Engineer: The target is BamD, an outer membrane protein assembly factor from Vibrio parahaemolyticus, and the binder is a nanobody.

Target sequence: FMRLNPTHEKMDWVLYMRGLSHMAQDRNFMHDLFSVDRSDRDPEPVKKAFDDFKKLLQRYPNSPYAEDSQKRMVALENRLANYDLATADFYLRREAWVAAINRSQELQKAYPDTEAARKSLTIQL

Starting nanobody: QVQLVETGGGLVQPGGSLRLSCTASGFTVYNNFMTWYRQAPGKQRELVAVIYAKFDIINYTDSVRGRFTISRDNTKNMVYLQMNSLKPEDTAVYYCNVLGNSSWGQGTQVTVSS

In silico complex, binder last:
């Protein structure tokens, strides 16, 4: 429900509707079921929606949409935090793998017999 | 359940300073959109400043920007409004509130005498 008086020219309504549109973009791609990598987890629509609601609260705190925008910002922040955790976990696993390989190679140069046993236990993850 | 108590108002000369305090109960200041409003005699209540600590939102109405500073203390669950370079047109009852609350406290009177 939208007001048709001069309020339709107000940026609070535009920001609110744009935020809702970005949220819908995040939810609507059902055909990404084949993607197992991080392309399914593109945070850009979530970030854009969050920013639109944040601008609404910053610029139009008296807006009739302000209360709902606050609730949506909290939900979107939780979704962004989950994305950041998944990203950090992915890079930590890759760094741990690289560190394990490098340590294995250094210990093999110094103490080859001892290193073979540890390498077989740590690398086969 | 939600309660907001404003304190710190008083009589001050033009150019002076006051610090207003808002004690909140029934919710946490950190997680909520907090506001300061003011109402001069015969005028409608107008927004002065906002803070949403969780999402790093701070903003001011143009007439107070650069002179007023909103801040908070999460351990005491309080919001502050530091008012510097006060002008006679800043004379009003000042109210704090939280987004979504339709009830207003008593407010605190600020008078800047010319």
């Amino acid at each position: 429900f939208m007001r048709l008086n001069p309020t339709h020219e107000k940026m609070d309504w535009v920001l609110y509707m744009r935020g809702l549109s970005h949220m819908a973009q995040d939810r609507n791609f059902m055909h990404d079921l084949f993607s197992v990598d991080r392309s399914d987890r593109d945070p850009e629509p979530v970030k854009k929606a969050f920013d639109d609601f944040k601008k609404l609260l910053q610029r139009y705190p008296n807006s009739p949409y302000a209360e709902d925008s606050q609730k949506r910002m909290v939900a979107l922040e939780n979704r962004l935090a989950n994305y950041d955790l998944a990203t950090a976990d992915f890079y930590l696993r890759r760094e741990a793998w690289v560190a394990a390989i490098n340590r294995s190679q250094e210990l093999q140069k110094a103490y080859p017999d001892t290193e073979a046993a540890r390498k077989s236990l740590t690398i086969q993850l | 359940q939600v309660q907001l108590v404003e304190t710190g108002g008083g009589l001050v000369q033009p150019g002076g300073s006051l610090r207003l305090s808002c004690t909140a109960s029934g919710f946490t200041v950190y997680n909520n959109f907090m506001t300061w409003y003011r109402q001069a005699p015969g005028k409608q209540r107008e927004l002065v400043a906002v803070i949403y600590a969780k999402f790093d939102i701070i903003n001011y109405t143009d007439s107070v920007r650069g002179r007023f500073t909103i801040s908070r203390d999460n351990t005491k669950n309080m919001v502050y409004l530091q008012m510097n370079s006060l002008k006679p047109e800043d004379t009003a009852v000042y109210y704090c509130n939280v987004l979504g609350n339709s009830s207003w406290g008593q407010g605190t009177q600020v008078t800047v005498s010319s």

How does it sit?

Analyst: The structures and binding outcomes here are all computed, not measured. Numbering runs sequentially along each chain, with no antibody scheme.

The nanobody covers a mostly helical surface. In CDR2, Phe55 lies against the target's Phe50, Met73, Val74 and Glu77, Lys54 forms a salt bridge with Glu77, and Tyr52, Ile57 and Asn59 meet the target around Leu57, Gln58 and Gln70. Phe33 in CDR1 and Leu99 in CDR3 sit alongside, while Tyr37, Leu47 and Val50 touch the target loop bearing Pro61 and Asn62.

Engineer: What happens with methionine in place of Phe33, in CDR1?

Analyst: Predicted binding is greatly improved. Methionine rests on the target's Leu57 and Pro61, as phenylalanine does. The backbone hydrogen bond from position 33 to the target's Gln70 disappears, and the binder's Tyr52 bonds to Gln70 instead. A slimmer, flexible side chain may fit this hydrophobic spot more easily. This variant becomes the template, the design on which further swaps are made.

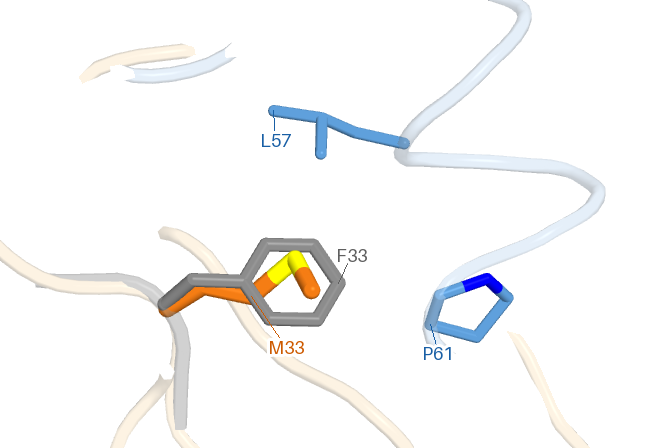
Methionine in place of Phe33 by the target's Leu57 and Pro61, with the old binder laid onto the new pose, the old side chain gray, the new one orange and target residues blue. The close-ups each come from a single predicted structure, whose polar contacts are dashed; the description keeps to bonds found in a majority of the models.

Engineer: And histidine in place of the binder's Ile57, in CDR2?

Analyst: Predicted affinity decreases sharply. Isoleucine nestles against the target's Lys54, Leu57 and Gln58, whereas the histidine variant has no reliable docked position. A polar ring is probably a poor partner for leucine and the greasy stems of the other side chains.

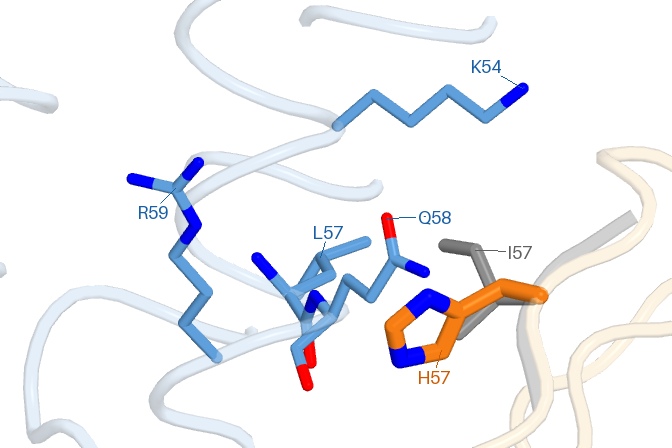
Histidine in place of Ile57, laid onto the earlier pose near the target's Lys54, Leu57, Gln58 and Arg59.

Engineer: What about tyrosine in place of Asn32, in CDR1?

Analyst: Predicted binding is essentially unchanged. Either residue only grazes the target's Gln70. Nearby, the binder's Tyr30 gains packing and a hydrogen bond with the target's Asp113, and the bond to Gln70 passes from Tyr52 to the Met33 backbone. That reshuffle brings no net gain, so Asn32 stays.

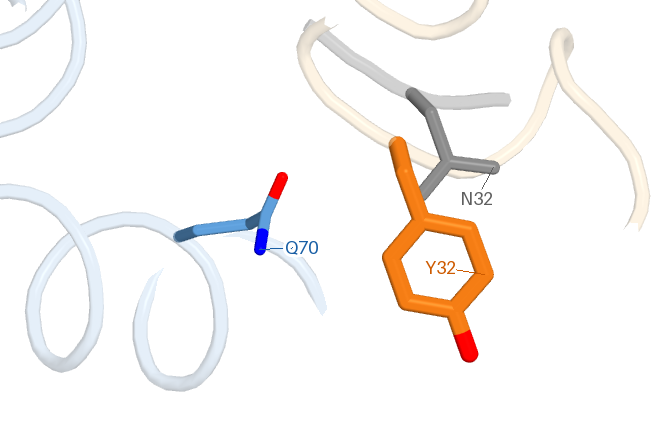
Tyrosine in place of Asn32, beside the target's Gln70.

Engineer: Suppose we combine isoleucine in place of Tyr52, in CDR2, with histidine in place of Leu99, in CDR3.

Analyst: That variant is predicted to bind far worse, and no dependable pose emerges. In the template, Tyr52 covers the target's Leu57 and hydrogen-bonds to Gln70, while Leu99 lies along Ala66, Glu67 and Gln70. Isoleucine cannot make that bond and histidine is more polar than leucine, but the blame cannot be divided.

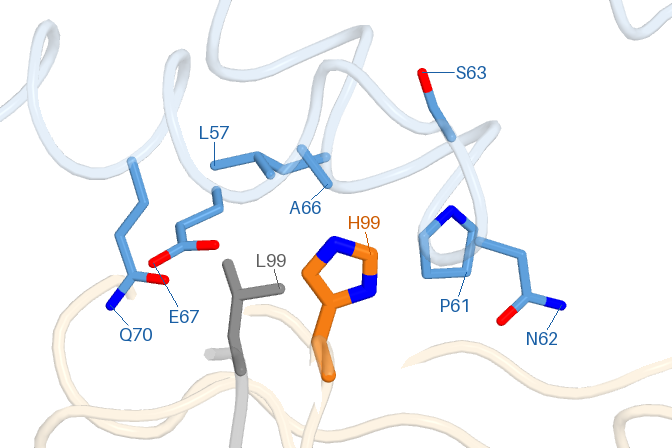
Histidine in place of Leu99, with the target's Leu57, Pro61, Asn62, Ala66, Glu67 and Gln70.

Engineer: How about glutamine in place of Asn31, in CDR1, with isoleucine in place of the binder's Lys54?

Analyst: Predicted binding is much weaker. The template's lysine forms salt bridges with the target's Glu77 and Asp113, while isoleucine merely brushes Asp113. Position 31 loses its faint touch on Gln70 and Asp113, and the binder's Ile57 comes off the target's Leu57. Losing the positive charge is the likelier cause, though the swaps are not separated.

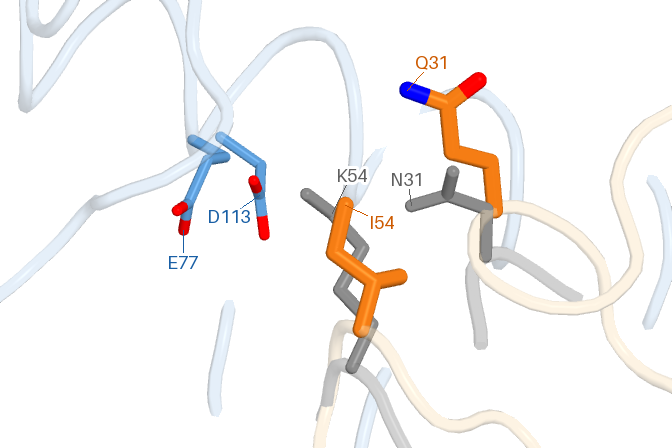
Isoleucine in place of Lys54 and glutamine in place of Asn31, with the target's Glu77 and Asp113.

Engineer: Take asparagine in place of Asp56 and glutamine in place of Ile58, both in CDR2.

Analyst: Predicted affinity stays about level. Asp56 skims the target's Lys54, and asparagine skims both that residue and the target's Gln58. The binder's position 58 goes from a marginal touch to no lasting contact. Neither seems to bear much load, and the template is kept.

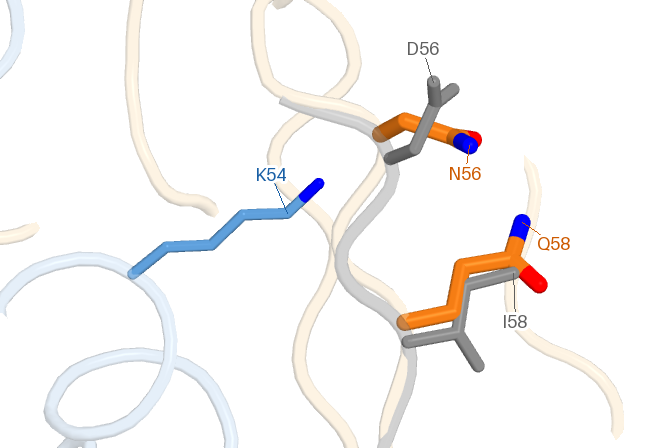
Asparagine in place of Asp56 and glutamine in place of Ile58, with the target's Lys54.

Engineer: And histidine in place of Ile58, alone?

Analyst: There is no real change in predicted binding. Histidine gives up isoleucine's light touch on the target's Gln58. With glutamine also tolerated, this position appears to lie outside the working interface.

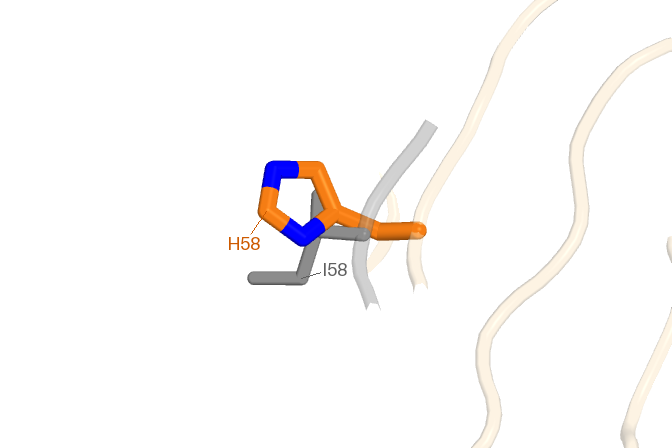
Histidine in place of Ile58, with no target residue close enough to draw.

Engineer: What comes of asparagine in place of both Met33 and Gly100, the latter in CDR3?

Analyst: Predicted binding holds roughly steady, although the nanobody shifts. Position 33 leaves the target's Leu57 and Pro61 for Gln70, and Asn100 hydrogen-bonds to Glu67, which glycine hardly reaches. The binder's Tyr30 bonds to Asp113, its Ala53 backbone bonds to Gln70, and Tyr52 meets Ala66. Meanwhile Tyr37 and Val50 let go of the target's Asn62 and Pro61. The gains seem to offset the losses, and neither swap is adopted.

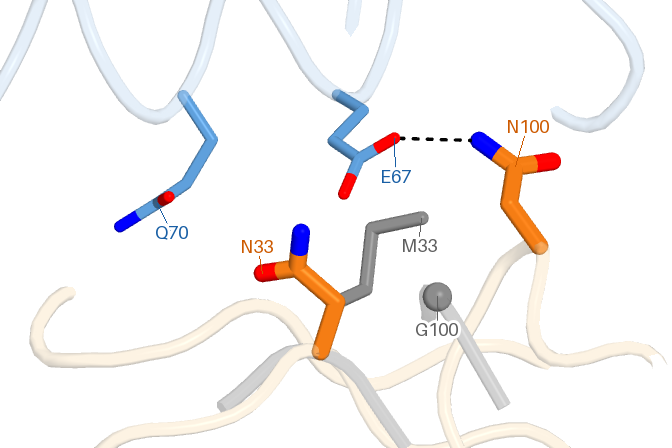
Asparagine in place of Met33 and Gly100 near the target's Glu67 and Gln70, with the old binder laid onto the new pose.

Engineer: What does methionine in place of Phe55 do in CDR2?

Analyst: It is predicted to diminish binding. Methionine still reaches the target's Phe50, Met73 and Val74 and keeps the backbone hydrogen bond to the target's Lys54, but no longer lies against Glu77. It may fill this hydrophobic patch less snugly than the flat ring.

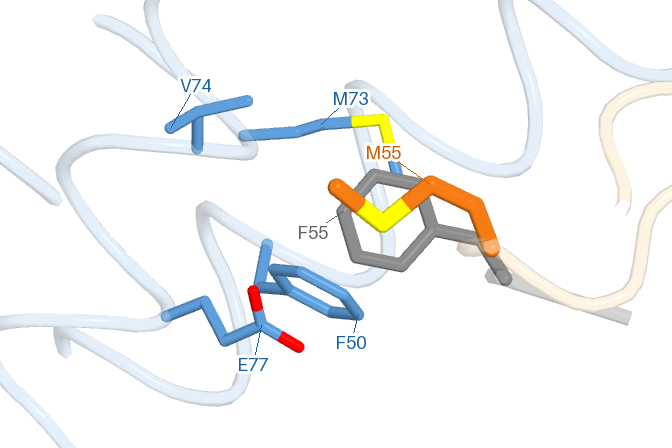
Methionine in place of Phe55, among the target's Phe50, Met73, Val74 and Glu77.

Engineer: And isoleucine in place of Tyr30, in CDR1?

Analyst: The variant is predicted to bind about as well as the template. Tyrosine only just reaches the target's Asp113, and isoleucine makes no consistent contact, so there seems little to lose. Tyr30 stays.

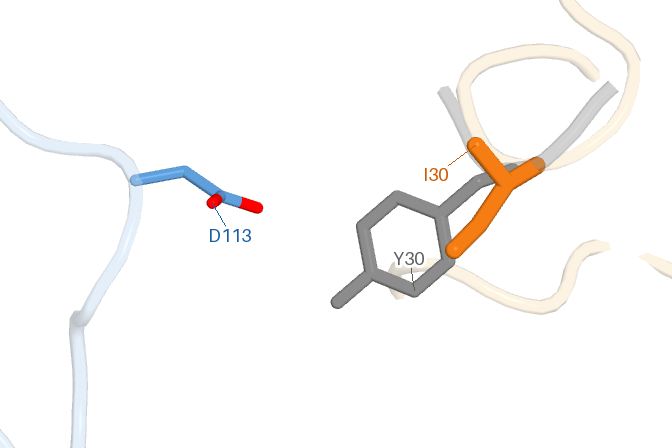
Isoleucine in place of Tyr30, near the target's Asp113.

Engineer: Back at position 55, what about glutamate in place of Phe55?

Analyst: Predicted affinity decreases steeply, with no trustworthy pose. In phenylalanine's position, the carboxylate would sit against the target's nonpolar Phe50, Met73 and Val74 and beside the like-charged Glu77. Both burial and repulsion probably count against it.

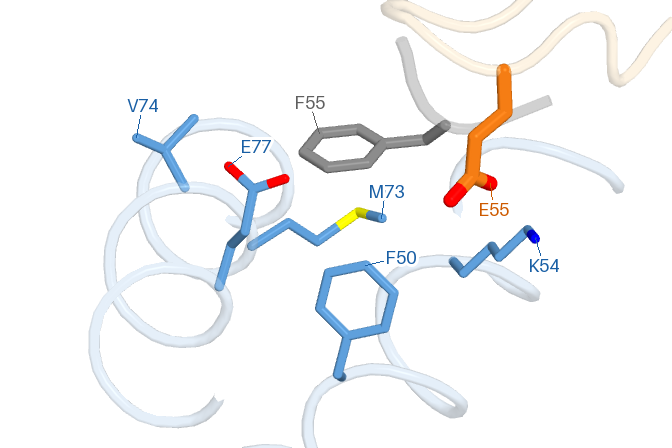
Glutamate in place of Phe55, laid onto the earlier pose by the target's Phe50, Lys54, Met73, Val74 and Glu77.

Engineer: And glycine in place of Phe55?

Analyst: Predicted binding is severely reduced, and again the complex has no convincing arrangement. Glycine could in principle make the backbone bond to the target's Lys54, but it offers no side chain to cover the patch around Met73, and it may loosen the loop.

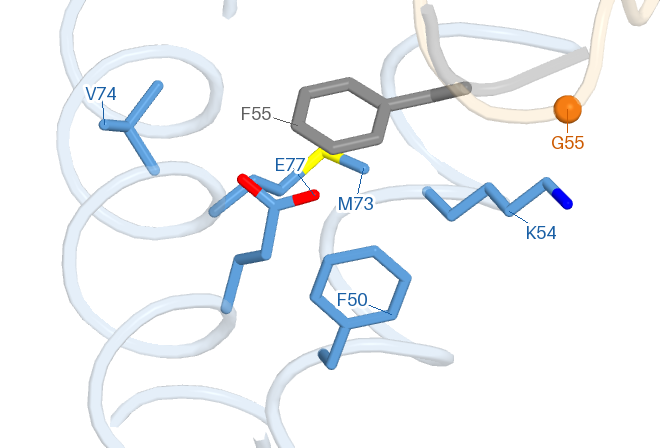
Glycine in place of Phe55, laid onto the earlier pose by the target's Phe50, Lys54, Met73, Val74 and Glu77.

Engineer: How does tyrosine in place of Leu99 fare?

Analyst: It is predicted to bind much worse. Tyrosine keeps leucine's contacts with the target's Ala66 and Glu67 but loses Gln70, and the binder's Tyr37 stops packing against the target's Asn62. The rigid ring may be too bulky to settle against this helix.

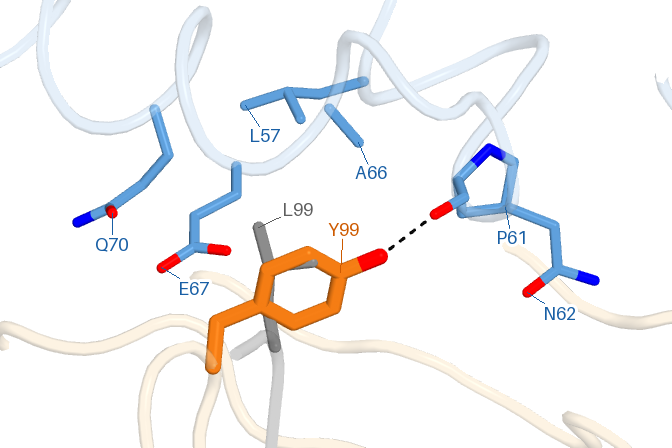
Tyrosine in place of Leu99, with the target's Leu57, Pro61, Asn62, Ala66, Glu67 and Gln70.

Engineer: Consider tryptophan in place of the binder's Lys54 together with leucine in place of Gly100.

Analyst: Predicted binding is far weaker, and no pose can be trusted. Tryptophan cannot reproduce lysine's salt bridges to the target's Glu77 and Asp113, and leucine adds bulk where glycine sits close to Glu67. Either could matter, though this echoes the earlier pair that removed the same charge.

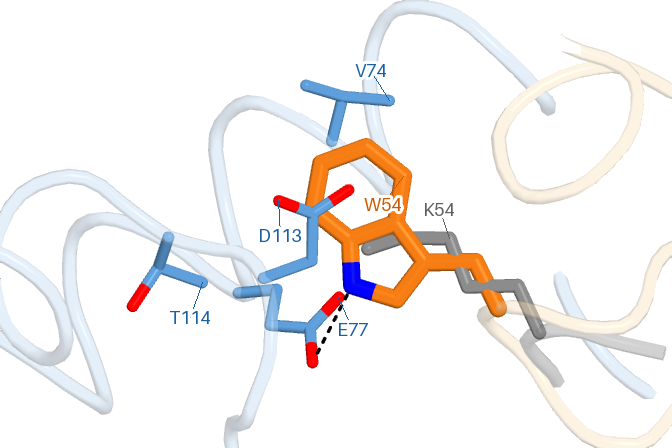
Tryptophan in place of Lys54, with the target's Val74, Glu77, Asp113 and Thr114.

Engineer: What about isoleucine in place of Asn31 with valine in place of Phe55?

Analyst: Predicted binding is about the same. Valine keeps the backbone bond to the target's Lys54 and packs against Met73, but loses Phe50, Val74 and Glu77. Ile31 only brushes Gln70. The binder's Lys54 gains packing on Asp113, while Tyr37 loses its packing on Asn62. The contacts don't explain why this pair holds up when methionine at 55 does not, and Ile31 may play a part. The template is retained.

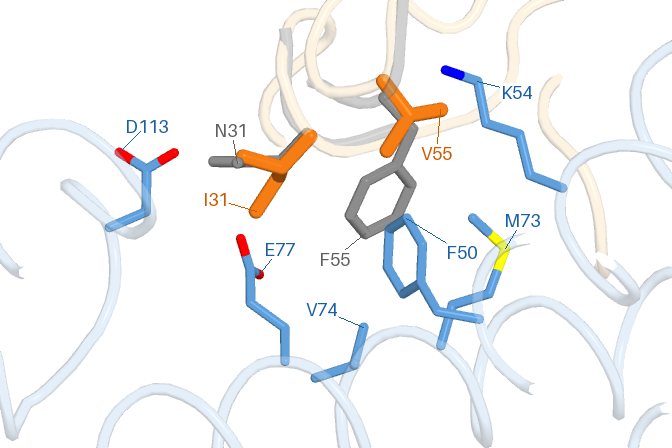
Valine in place of Phe55 and isoleucine in place of Asn31, with the target's Phe50, Lys54, Met73, Val74, Glu77 and Asp113.

Engineer: And serine in place of Tyr52?

Analyst: That swap is predicted to diminish binding greatly, leaving no reliable pose. Serine has a hydroxyl too, but is probably too short to span the target's Leu57 and Gln70 as tyrosine does. The ring's reach and surface seem to matter.

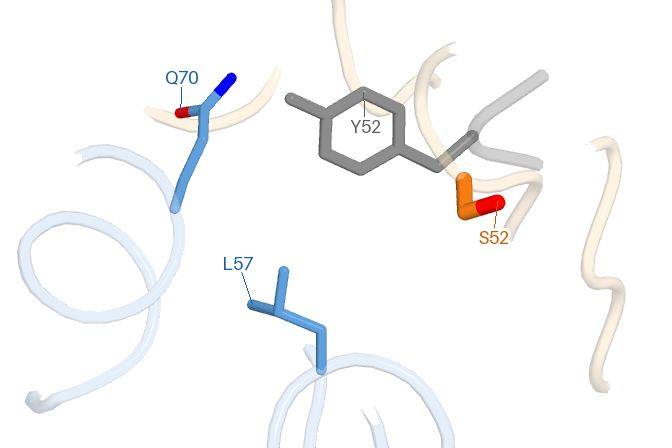
Serine in place of Tyr52, laid onto the earlier pose by the target's Leu57 and Gln70.

Engineer: What happens with glycine in place of Asn59, in CDR2?

Analyst: Predicted affinity decreases by a wide margin. Asparagine hydrogen-bonds to the backbone of the target's Gln58, and glycine makes no stable contact. That bond plausibly pins this end of the loop, though glycine's flexibility could also contribute.

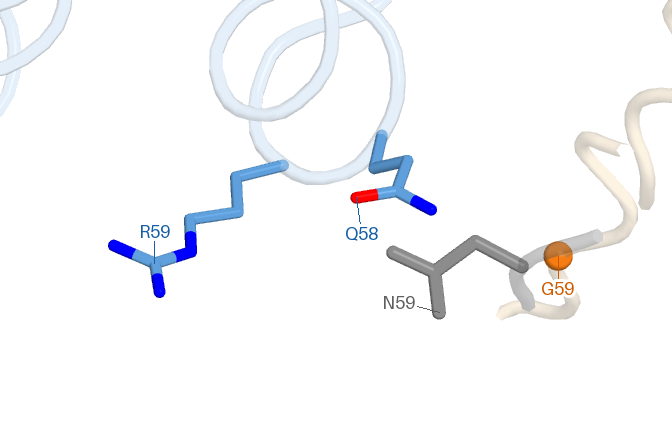
Glycine in place of Asn59, near the target's Gln58 and Arg59.

Engineer: Suppose we pair leucine in place of Tyr52 with methionine in place of Leu99.

Analyst: Predicted binding is reduced. Leu52 still meets the target's Gln70, but loses the hydrogen bond and the contact with Leu57. Met99 keeps Ala66, Glu67 and Gln70 and also reaches Leu57. The binder's Met33 regains its backbone bond to Gln70 but slips off Pro61. Methionine may partly fill the space tyrosine leaves, though the pair hides each swap's share.

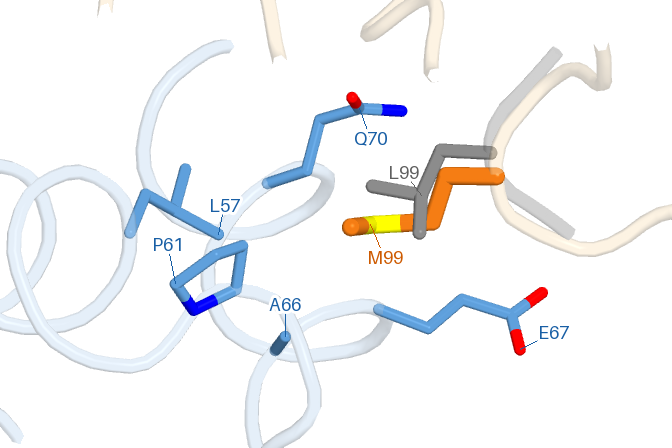
Methionine in place of Leu99, with the target's Leu57, Pro61, Ala66, Glu67 and Gln70.

Engineer: And leucine in place of Met33 with arginine in place of the binder's Lys54?

Analyst: Predicted binding is stronger. Leucine keeps methionine's hold on the target's Leu57 and Pro61. Arginine preserves the salt bridge to Glu77 and packs against Asp113 instead of pairing with its charge, while the binder's Tyr30 gains packing and a hydrogen bond there. That Tyr30 contact also appears in variants with no gain, so it may not be the explanation, and neither swap can take sole credit. Both enter the template.

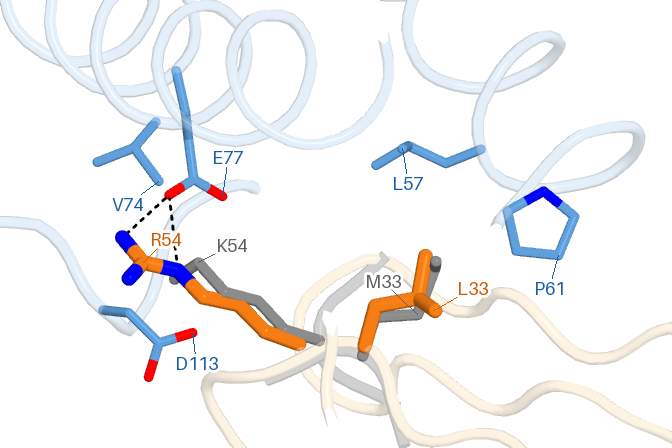
Leucine in place of Met33 and arginine in place of Lys54, with the target's Leu57, Pro61, Val74, Glu77 and Asp113.

Engineer: Which design comes out best overall?

Analyst: That one, which differs from the start by Leu33 and Arg54. It is predicted to bind far better than the starting nanobody, with moderate confidence in the modelled interface.

Final sequence: QVQLVETGGGLVQPGGSLRLSCTASGFTVYNNLMTWYRQAPGKQRELVAVIYARFDIINYTDSVRGRFTISRDNTKNMVYLQMNSLKPEDTAVYYCNVLGNSSWGQGTQVTVSS

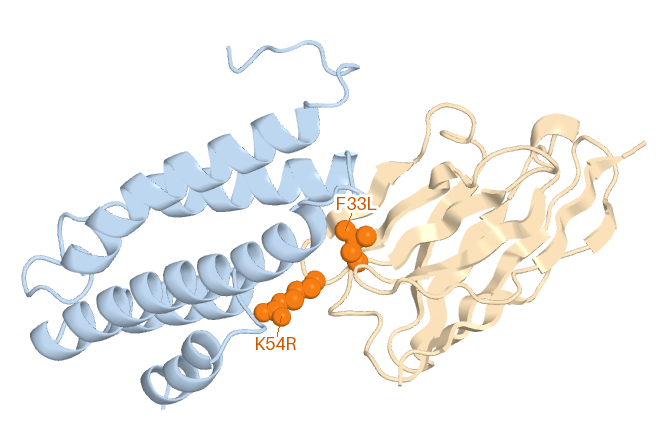
The whole final complex, with the target pale blue, the binder pale orange and the side chains that differ from the start as orange spheres.

Engineer: So what does this target want from a binder?

Analyst: The predictions favor a CDR2 that carries most of the interface. That means tyrosine at 52 spanning the target's Leu57 and Gln70, a positive side chain at 54 facing Glu77 and Asp113, isoleucine at 57 against the helix, and asparagine at 59 bonding to the target's backbone. Position 55 needs a hydrophobic side chain for the patch around Met73, with phenylalanine the best supported and valine tolerated alongside Ile31. Outside CDR2, they favor methionine or leucine at 33 over Leu57 and Pro61, and leucine at 99 beside Ala66.

The binder's positions 30, 32, 56 and 58 tolerate the swaps tried, without gain. The predictions argue against shrinking Tyr52, removing the charge at 54, and placing glutamate or glycine at 55, histidine at 57, glycine at 59 or a ring at 99.